A nanobody against the endoribonuclease YbeY

The target was YbeY from Bacteria candidate phyla, possibly a single domain of the protein: MKVNIFNQSDYASVDKKRINSLIRKVVKGEGFQLANLNIVITDNNYLKKLNKMFFKKNRPTNVISFNMDEVCEIYVSRDKVKDTKDLYYYIIHGLLHIIGYDHRNKEEVKIMENKCLKYLEYIK

The starting nanobody was: QVQLQESGGGLVQAGGSLRLSCAASGTIGIFNTMGWYRQAPGKEREFVAAITFSGVARYADSVKGRFTISRDNAKNTVYLQMNSLKPEDTAVYYCAVLPLGRRSGGSKEYWGQGTQVTVSS

Co-folded model of the target and the binder:
């Protein structure tokens, strides 16, 4: 599994080693196979335009995920990140979407939230 | 300071093919998203296709299966292969690029001048 983390924002507190460890924990915990993952940390303006360009309506404005066979991408906005816990939450959320979780109904929302919180506790 | 130059437009009979190219020059970086939009007379500009720096592509439903977007990152060039063209594909096709900005200005989209595609019956 190859993970690339690109900080294209002014947020200085990006610990790439910790993010990589978190991603590997989630992938292993879910029994998912992932060849290549690109994580781009950017801003709400970029995500808004990317979302408009790609017509993805079902995702939070702070995270956009693309799942293509051999390469997956997660775009995370730093603009709503108050601390590193917020950043990790958004990364986990995007990764769970790639794995196949969604939040279309109350049960899916609860499952998604519980898994995000579970994996967030790992990083502490 | 990004300039976009579209090429490859023209007149083609229905069922035919065209390949559009758009070369980007200036400071765009490597983490950009490129795309194509079109505008028919009297209509609003509409999304056609887009592609991320790593090759994730998305298409409008009206062109899916007929159009293919691709890119050459070494040349900062995006292509639109248009097959099985229909009269309703007639429009000015615009290239767009969204460079991934740093903190000092955020991301700004840039647009080309457009290239005419005309599909006759």
């Amino acid at each position: 599994m190859k993970v690339n983390i690109f900080n294209q924002s002014d947020y200085a507190s990006v610990d790439k080693k910790r993010i990589n460890s978190l991603i590997r924990k989630v992938v292993k915990g879910e029994g998912f196979q992932l060849a290549n993952l690109n994580i781009v940390i950017t801003d709400n303006n970029y995500l808004k335009k990317l979302n408009k360009m790609f017509f993805k309506k079902n995702r939070p404005t702070n995270v956009i995920s693309f799942n293509m066979d051999e390469v997956c991408e997660i775009y995370v906005s730093r603009d709503k990140v108050k601390d590193t816990k917020d950043l990790y939450y958004y990364i986990i959320h995007g990764l769970l979407h790639i794995i196949g979780y969604d939040h279309r109904n109350k049960e899916e929302v609860k499952i998604m939230e519980n898994k995000c919180l579970k994996y967030l506790e790992y990083i502490k | 300071q990004v300039q976009l130059q579209e090429s490859g437009g023209g007149l083609v009979q229905a069922g035919g093919s065209l390949r559009l190219s758009c070369a980007a020059s200036g400071t765009i970086g490597i983490f950009n998203t490129m795309g194509w939009y079109r505008q028919a007379p009297g209509k609003e500009r509409e999304f056609v296709a887009a592609i991320t720096f790593s090759g994730v592509a998305r298409y409008a439903d009206s062109v899916k299966g007929r159009f293919t977007i691709s890119r050459d990152n070494a040349k900062n060039t995006v292509y639109l292969q248009m097959n099985s063209l229909k009269p309703e594909d007639t429009a000015v096709y615009y290239c767009a690029v969204l460079p991934l900005g740093r903190r000092s200005g955020g991301s700004k989209e840039y647009w080309g001048q457009g290239t005419q595609v005309t599909v006759s019956s």

The site on the target spanned a helical stretch from Asn45 to Phe55, strands bearing Phe6, Val40, Phe66, Glu73 and Tyr75, and loops bearing Gln8, Asp10, Asp43 and Met68. Both chains are numbered sequentially, without an antibody numbering scheme. All structures and binding outcomes here are predictions, unsupported by experimental measurement.

The first trial made Val56Thr in CDR2 of the starting nanobody, which had no reliable bound position. Predicted affinity was essentially unchanged. The added hydroxyl left the complex just as uncertain, and the starting design remained the running best.

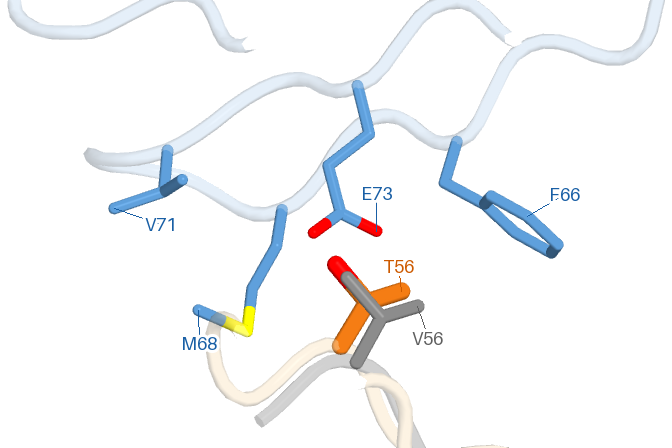
Val56Thr, with the old side chain gray, the new one orange, and target Phe66, Met68, Val71 and Glu73 blue. These views use one predicted model apiece and draw its polar contacts as dashes; the discussion ignores those that don't recur across predictions.

The second trial combined Phe31Tyr in CDR1 with Thr52Leu in CDR2, where neither original residue had assignable contacts. The pair was predicted to improve binding and became the running best. A defined complex emerged, with Tyr31 against target Phe6 and Leu52 against target Phe54 and Phe66. Leucine plausibly suited these aromatic rings better than polar threonine, although neither mutation was tested alone.

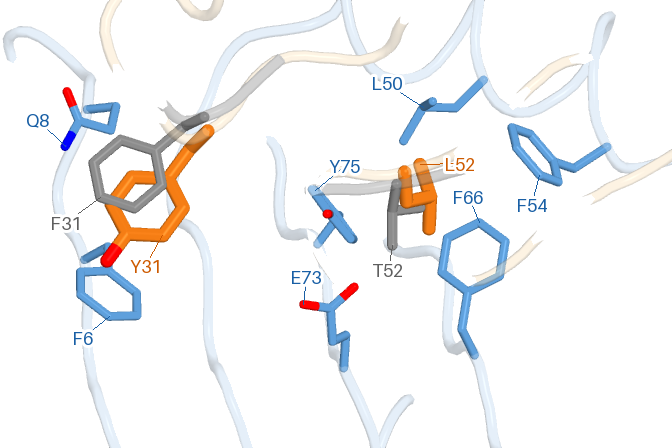
Thr52Leu and Phe31Tyr with target Phe6, Phe54, Phe66 and Tyr75.

The third trial made Tyr31Arg and, in CDR3, Leu98Ile and Gly106Lys. Tyr31 had touched target Phe6, Leu98 had rested on target Tyr46 and Lys49, and Gly106 had grazed target Asp43. The variant was a poorer predicted binder and could no longer be placed reliably. Exchanging an aromatic ring for a charge beside Phe6 was one possible cause.

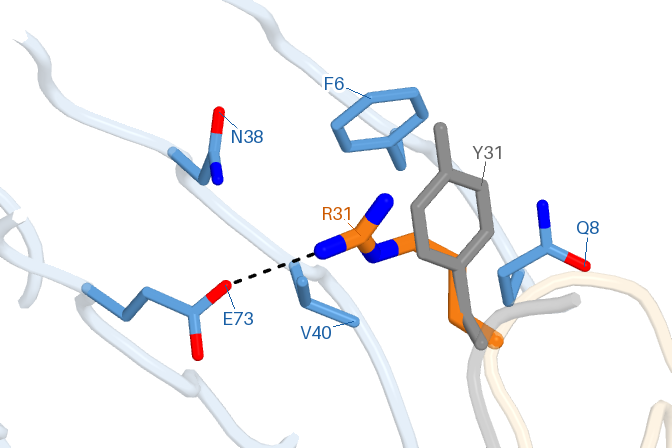
Tyr31Arg with target Phe6, Asn38 and Val40.

The fourth trial paired Phe53Tyr in CDR2 with Ser107Val in CDR3. The binder's Phe53 had no consistent partner, whereas Ser107 hydrogen-bonded to target Asp43 and Asn45 and lay against Tyr46. Predicted affinity decreased sharply, and no dependable complex remained. Valine cannot reproduce serine's side-chain hydrogen bond to Asp43, which may explain the loss.

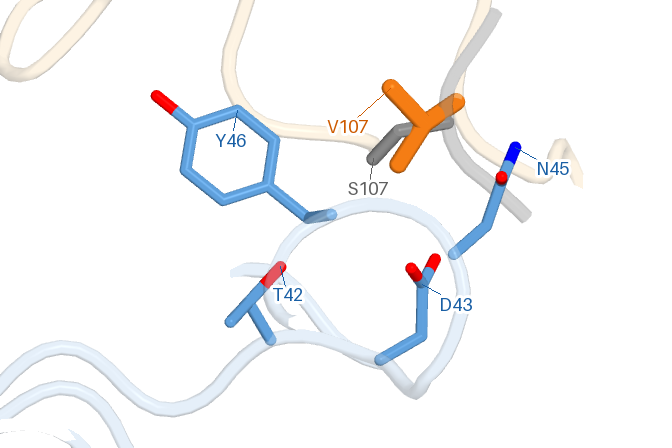
Ser107Val with target Asp43, Asn45 and Tyr46.

The fifth trial introduced Leu100Pro and Gly106Pro into CDR3. Leu100 had contacted target Gln8, Val40 and Tyr46, while Gly106 sat at the edge of target Asp43. This design underperformed badly in silico, and its placement became uncertain. Proline restricts the backbone and lacks an amide hydrogen, so either mutation could have distorted the loop.

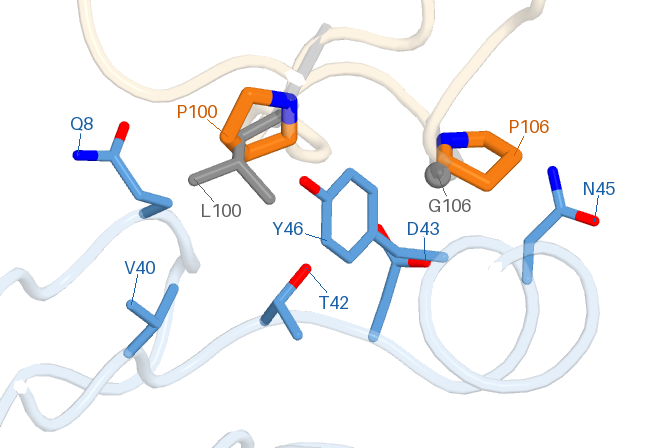
Leu100Pro and Gly106Pro with target Gln8, Val40, Asp43 and Tyr46.

The sixth trial made Val56Tyr, at a valine that now touched target Phe54 and Met68. Predicted affinity increased greatly, giving a new running best. Tyr56 kept those neighbors and also reached target Phe66, probably because its broad ring covered more of the hydrophobic patch. CDR1 gained too: Ile30 met target Phe6, and Tyr31 added contact with target Val40 and a backbone hydrogen bond to Tyr46.

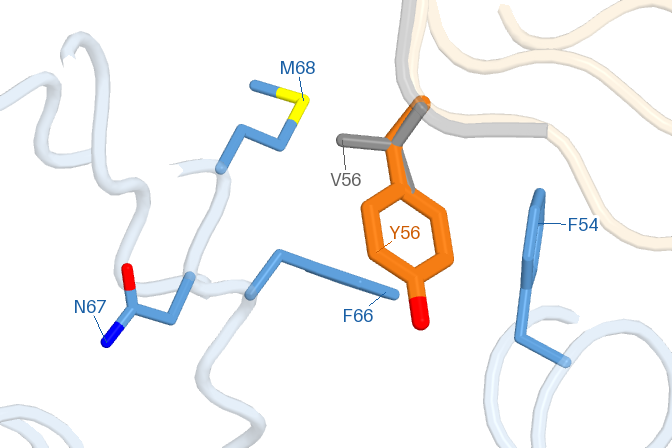
Val56Tyr with target Phe54, Phe66 and Met68.

The seventh trial combined Thr33Ala in CDR1 with Tyr56Arg and Gly106Arg. Thr33 had hydrogen-bonded to target Tyr46 and touched Leu50 and Phe54, Tyr56 had covered the hydrophobic patch, and Gly106 had skirted target Asp43. The set was expected to reduce affinity severely. Ala33 lost the hydrogen bond, Arg56 lost target Phe54, and Arg106 only brushed target Asn45. The binder's Ser107 also released Asp43, so the damage was probably spread across the loops.

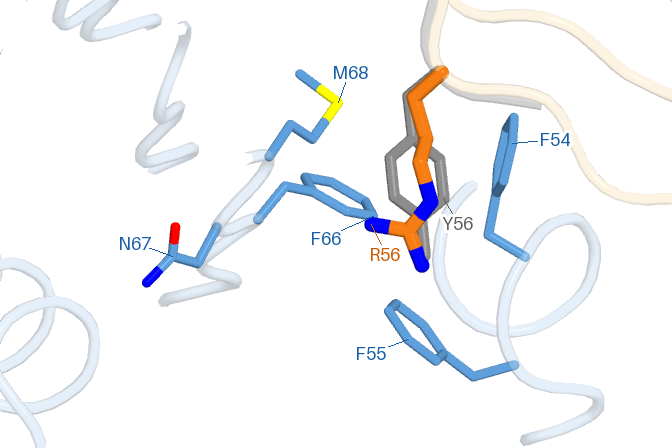
Tyr56Arg with target Phe54, Phe66 and Met68.

The eighth trial made Pro99Glu at a CDR3 position only marginally touching target Tyr46. The design performed about equally in silico and was not kept. Glu99 stayed peripheral, which likely explained the tolerance. Neighboring gains, including Leu100 against target Thr42, brought no evident benefit.

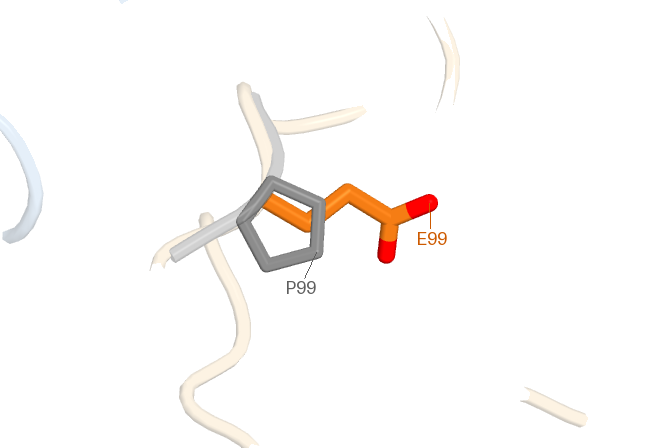
Pro99Glu, with no target residue near enough to be drawn.

The ninth trial made Leu52Glu, Leu100Ile and Arg103Gly. Leu52 had nestled among target Leu50, Phe54, Phe66 and Tyr75, Leu100 had touched target Gln8, Val40 and Tyr46, and Arg103 had formed a salt bridge with target Asp10. The result was a much poorer predicted binder, with no credible docking position. Burying a carboxylate in a nonpolar pocket seemed the likeliest fault, though the CDR3 mutations may have contributed.

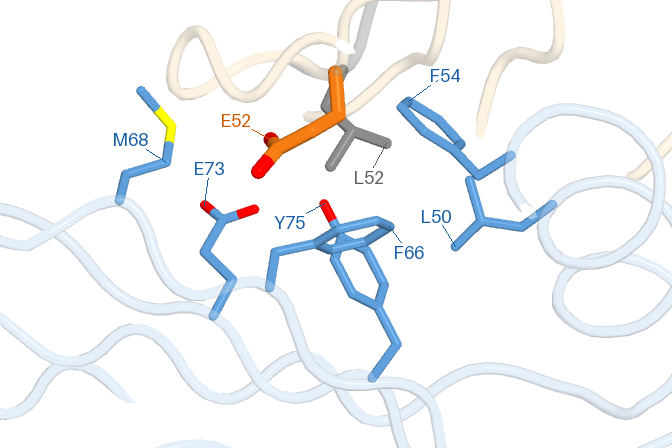
Leu52Glu with target Leu50, Phe54, Phe66 and Tyr75.

The tenth trial paired Ala50Ile in CDR2 with Gly106Arg. Ala50 had lain against target Met53 and Phe54, and Gly106 had lightly touched target Asp43. Together they were predicted to impair binding strongly. Ile50 kept the same partners, and Arg106 formed no salt bridge. Despite new hydrogen bonds elsewhere, CDR1 lost contacts with target Phe6, Tyr46 and Phe54, suggesting that added bulk had shifted the nanobody.

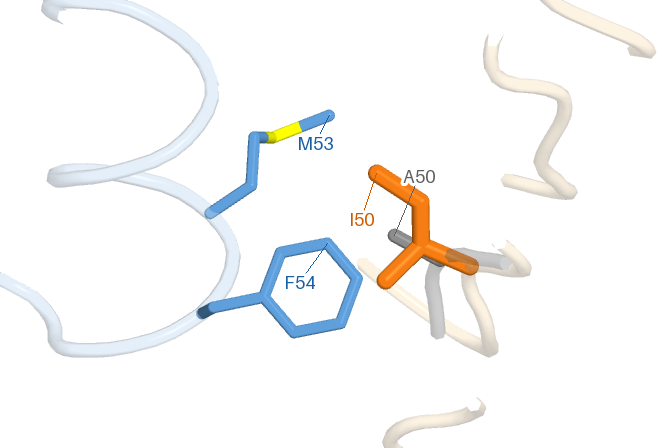
Ala50Ile with target Met53 and Phe54.

The eleventh trial made Tyr31Thr and Leu98Phe. Tyr31 had spanned target Phe6, Asn38 and Val40, with a backbone hydrogen bond to Tyr46, and Leu98 had contacted target Tyr46 and Lys49. Predicted affinity decreased. Thr31 retained only Phe6, while Phe98 reached target Met53 and the binder's Ala50 lost it. Threonine was perhaps too small, or phenylalanine crowded the helix.

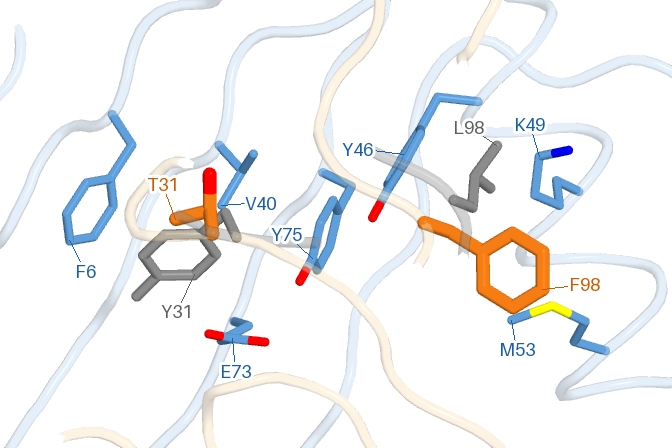
Tyr31Thr and Leu98Phe with target Phe6, Val40, Tyr46, Lys49 and Met53.

The twelfth trial made Tyr31Phe and Leu100Met, replacing the ring over target Phe6, Asn38 and Val40 and the leucine beside target Gln8, Val40 and Tyr46. Predicted binding held steady, and the running best stood. Phe31 preserved most contacts, and Met100 extended to target Thr42 and Tyr75. The ring at position 31 apparently mattered more than its hydroxyl.

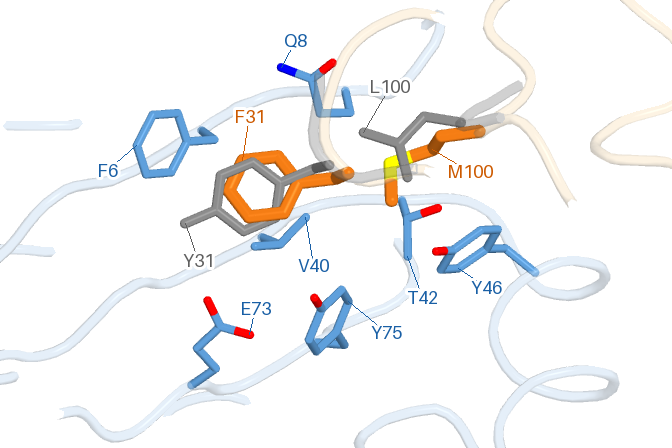
Tyr31Phe and Leu100Met with target Phe6, Val40, Thr42, Tyr46 and Tyr75.

The thirteenth trial made Tyr31Ile, Tyr56Ile and Glu109Ile. The tyrosines had covered the patches around target Phe6 and Phe54, respectively, and Glu109 in CDR3 had formed a salt bridge with target Lys49. The variant underperformed in silico. Ile31 lost the backbone bond to Tyr46, Ile56 slid from Phe54 toward target Val71 and Glu73, and Ile109 scarcely reached Lys49. Hydrophobicity without the appropriate shape seemed insufficient.

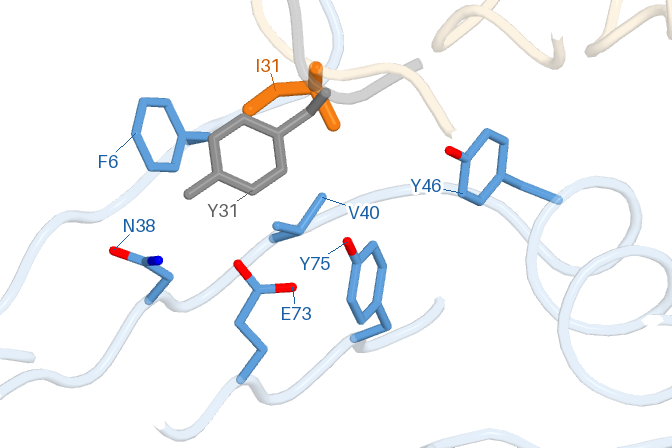
Tyr31Ile with target Phe6, Val40 and Tyr46.

The fourteenth trial combined Ala57Thr in CDR2 with Pro99Glu and Glu109Met. Ala57 and Pro99 had only skimmed target Phe54 and Tyr46, respectively, while Glu109 paired with target Lys49. The combination was expected to enhance affinity and became the running best. Thr57 and Glu99 remained peripheral, but Met109 traded the salt bridge for packing against target Lys49 and Met53. Leu100 left target Val40, gaining Thr42 and a backbone hydrogen bond to Gln8. Since Pro99Glu alone had been neutral, methionine's flexible reach was a plausible but unproven explanation.

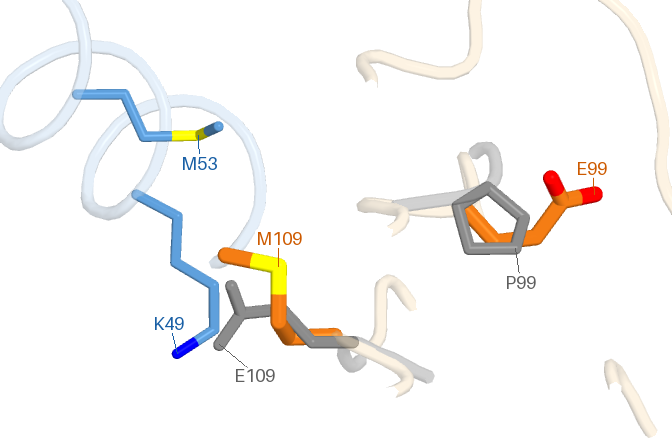
Glu109Met and Pro99Glu with target Lys49 and Met53.

The fifteenth trial made Ser54Ala in CDR2 with Gly101Val and Arg103Lys in CDR3. Ser54 had touched target Met68 and hydrogen-bonded to Glu73. Gly101 had grazed target Gln8 and Asp43, and Arg103 target Tyr11 and Asp43. These mutations were predicted to impair binding. Ala54 lost the hydrogen bond, and neither Val101 nor Lys103 found a firm partner. Leu100 and Arg102 lost backbone bonds to target Gln8 and Asp10, losses that Tyr31's new hydrogen bonds apparently failed to offset.

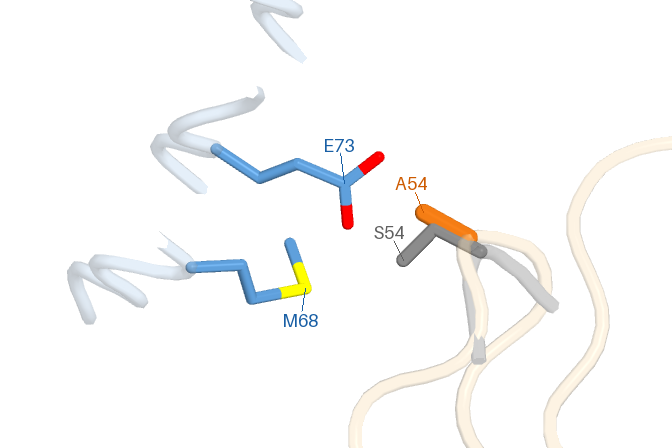
Ser54Ala with target Met68 and Glu73.

The best design came from the fourteenth trial and carried Phe31Tyr, Thr52Leu, Val56Tyr, Ala57Thr, Pro99Glu and Glu109Met. It was a far better predicted binder than the start, with a confidently modelled interface.

Its sequence was: QVQLQESGGGLVQAGGSLRLSCAASGTIGIYNTMGWYRQAPGKEREFVAAILFSGYTRYADSVKGRFTISRDNAKNTVYLQMNSLKPEDTAVYYCAVLELGRRSGGSKMYWGQGTQVTVSS

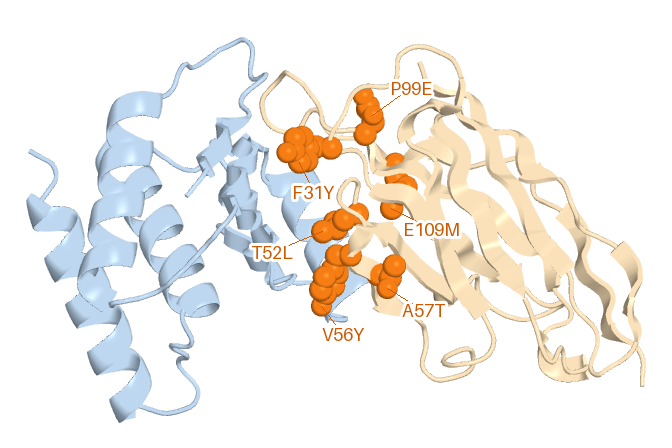
The final complex, with the target pale blue, the binder pale orange and the mutated side chains as orange spheres.

The predictions favored a hydrophobic core around target Phe54 and Phe66, filled by the binder's Leu52 and Tyr56, with Val56Tyr the only gain traced to a single mutation. They also favored an aromatic ring at binder position 31 over target Phe6 and Val40, leucine at 98, leucine or methionine at 100, and methionine at 109 against target Lys49 and Met53. Polar anchors completed the interface: the binder's Thr33, Ser54 and Ser107 hydrogen-bonded to target Tyr46, Glu73 and Asp43, respectively, while its Asp61 and Arg102 formed salt bridges with target Lys56 and Asp10.

Though mostly on the evidence of combined mutations, the predictions argued against charges at binder positions 31, 52 and 56, bulk at 50, proline at 100, replacing Gly106, and removing the anchoring hydroxyls.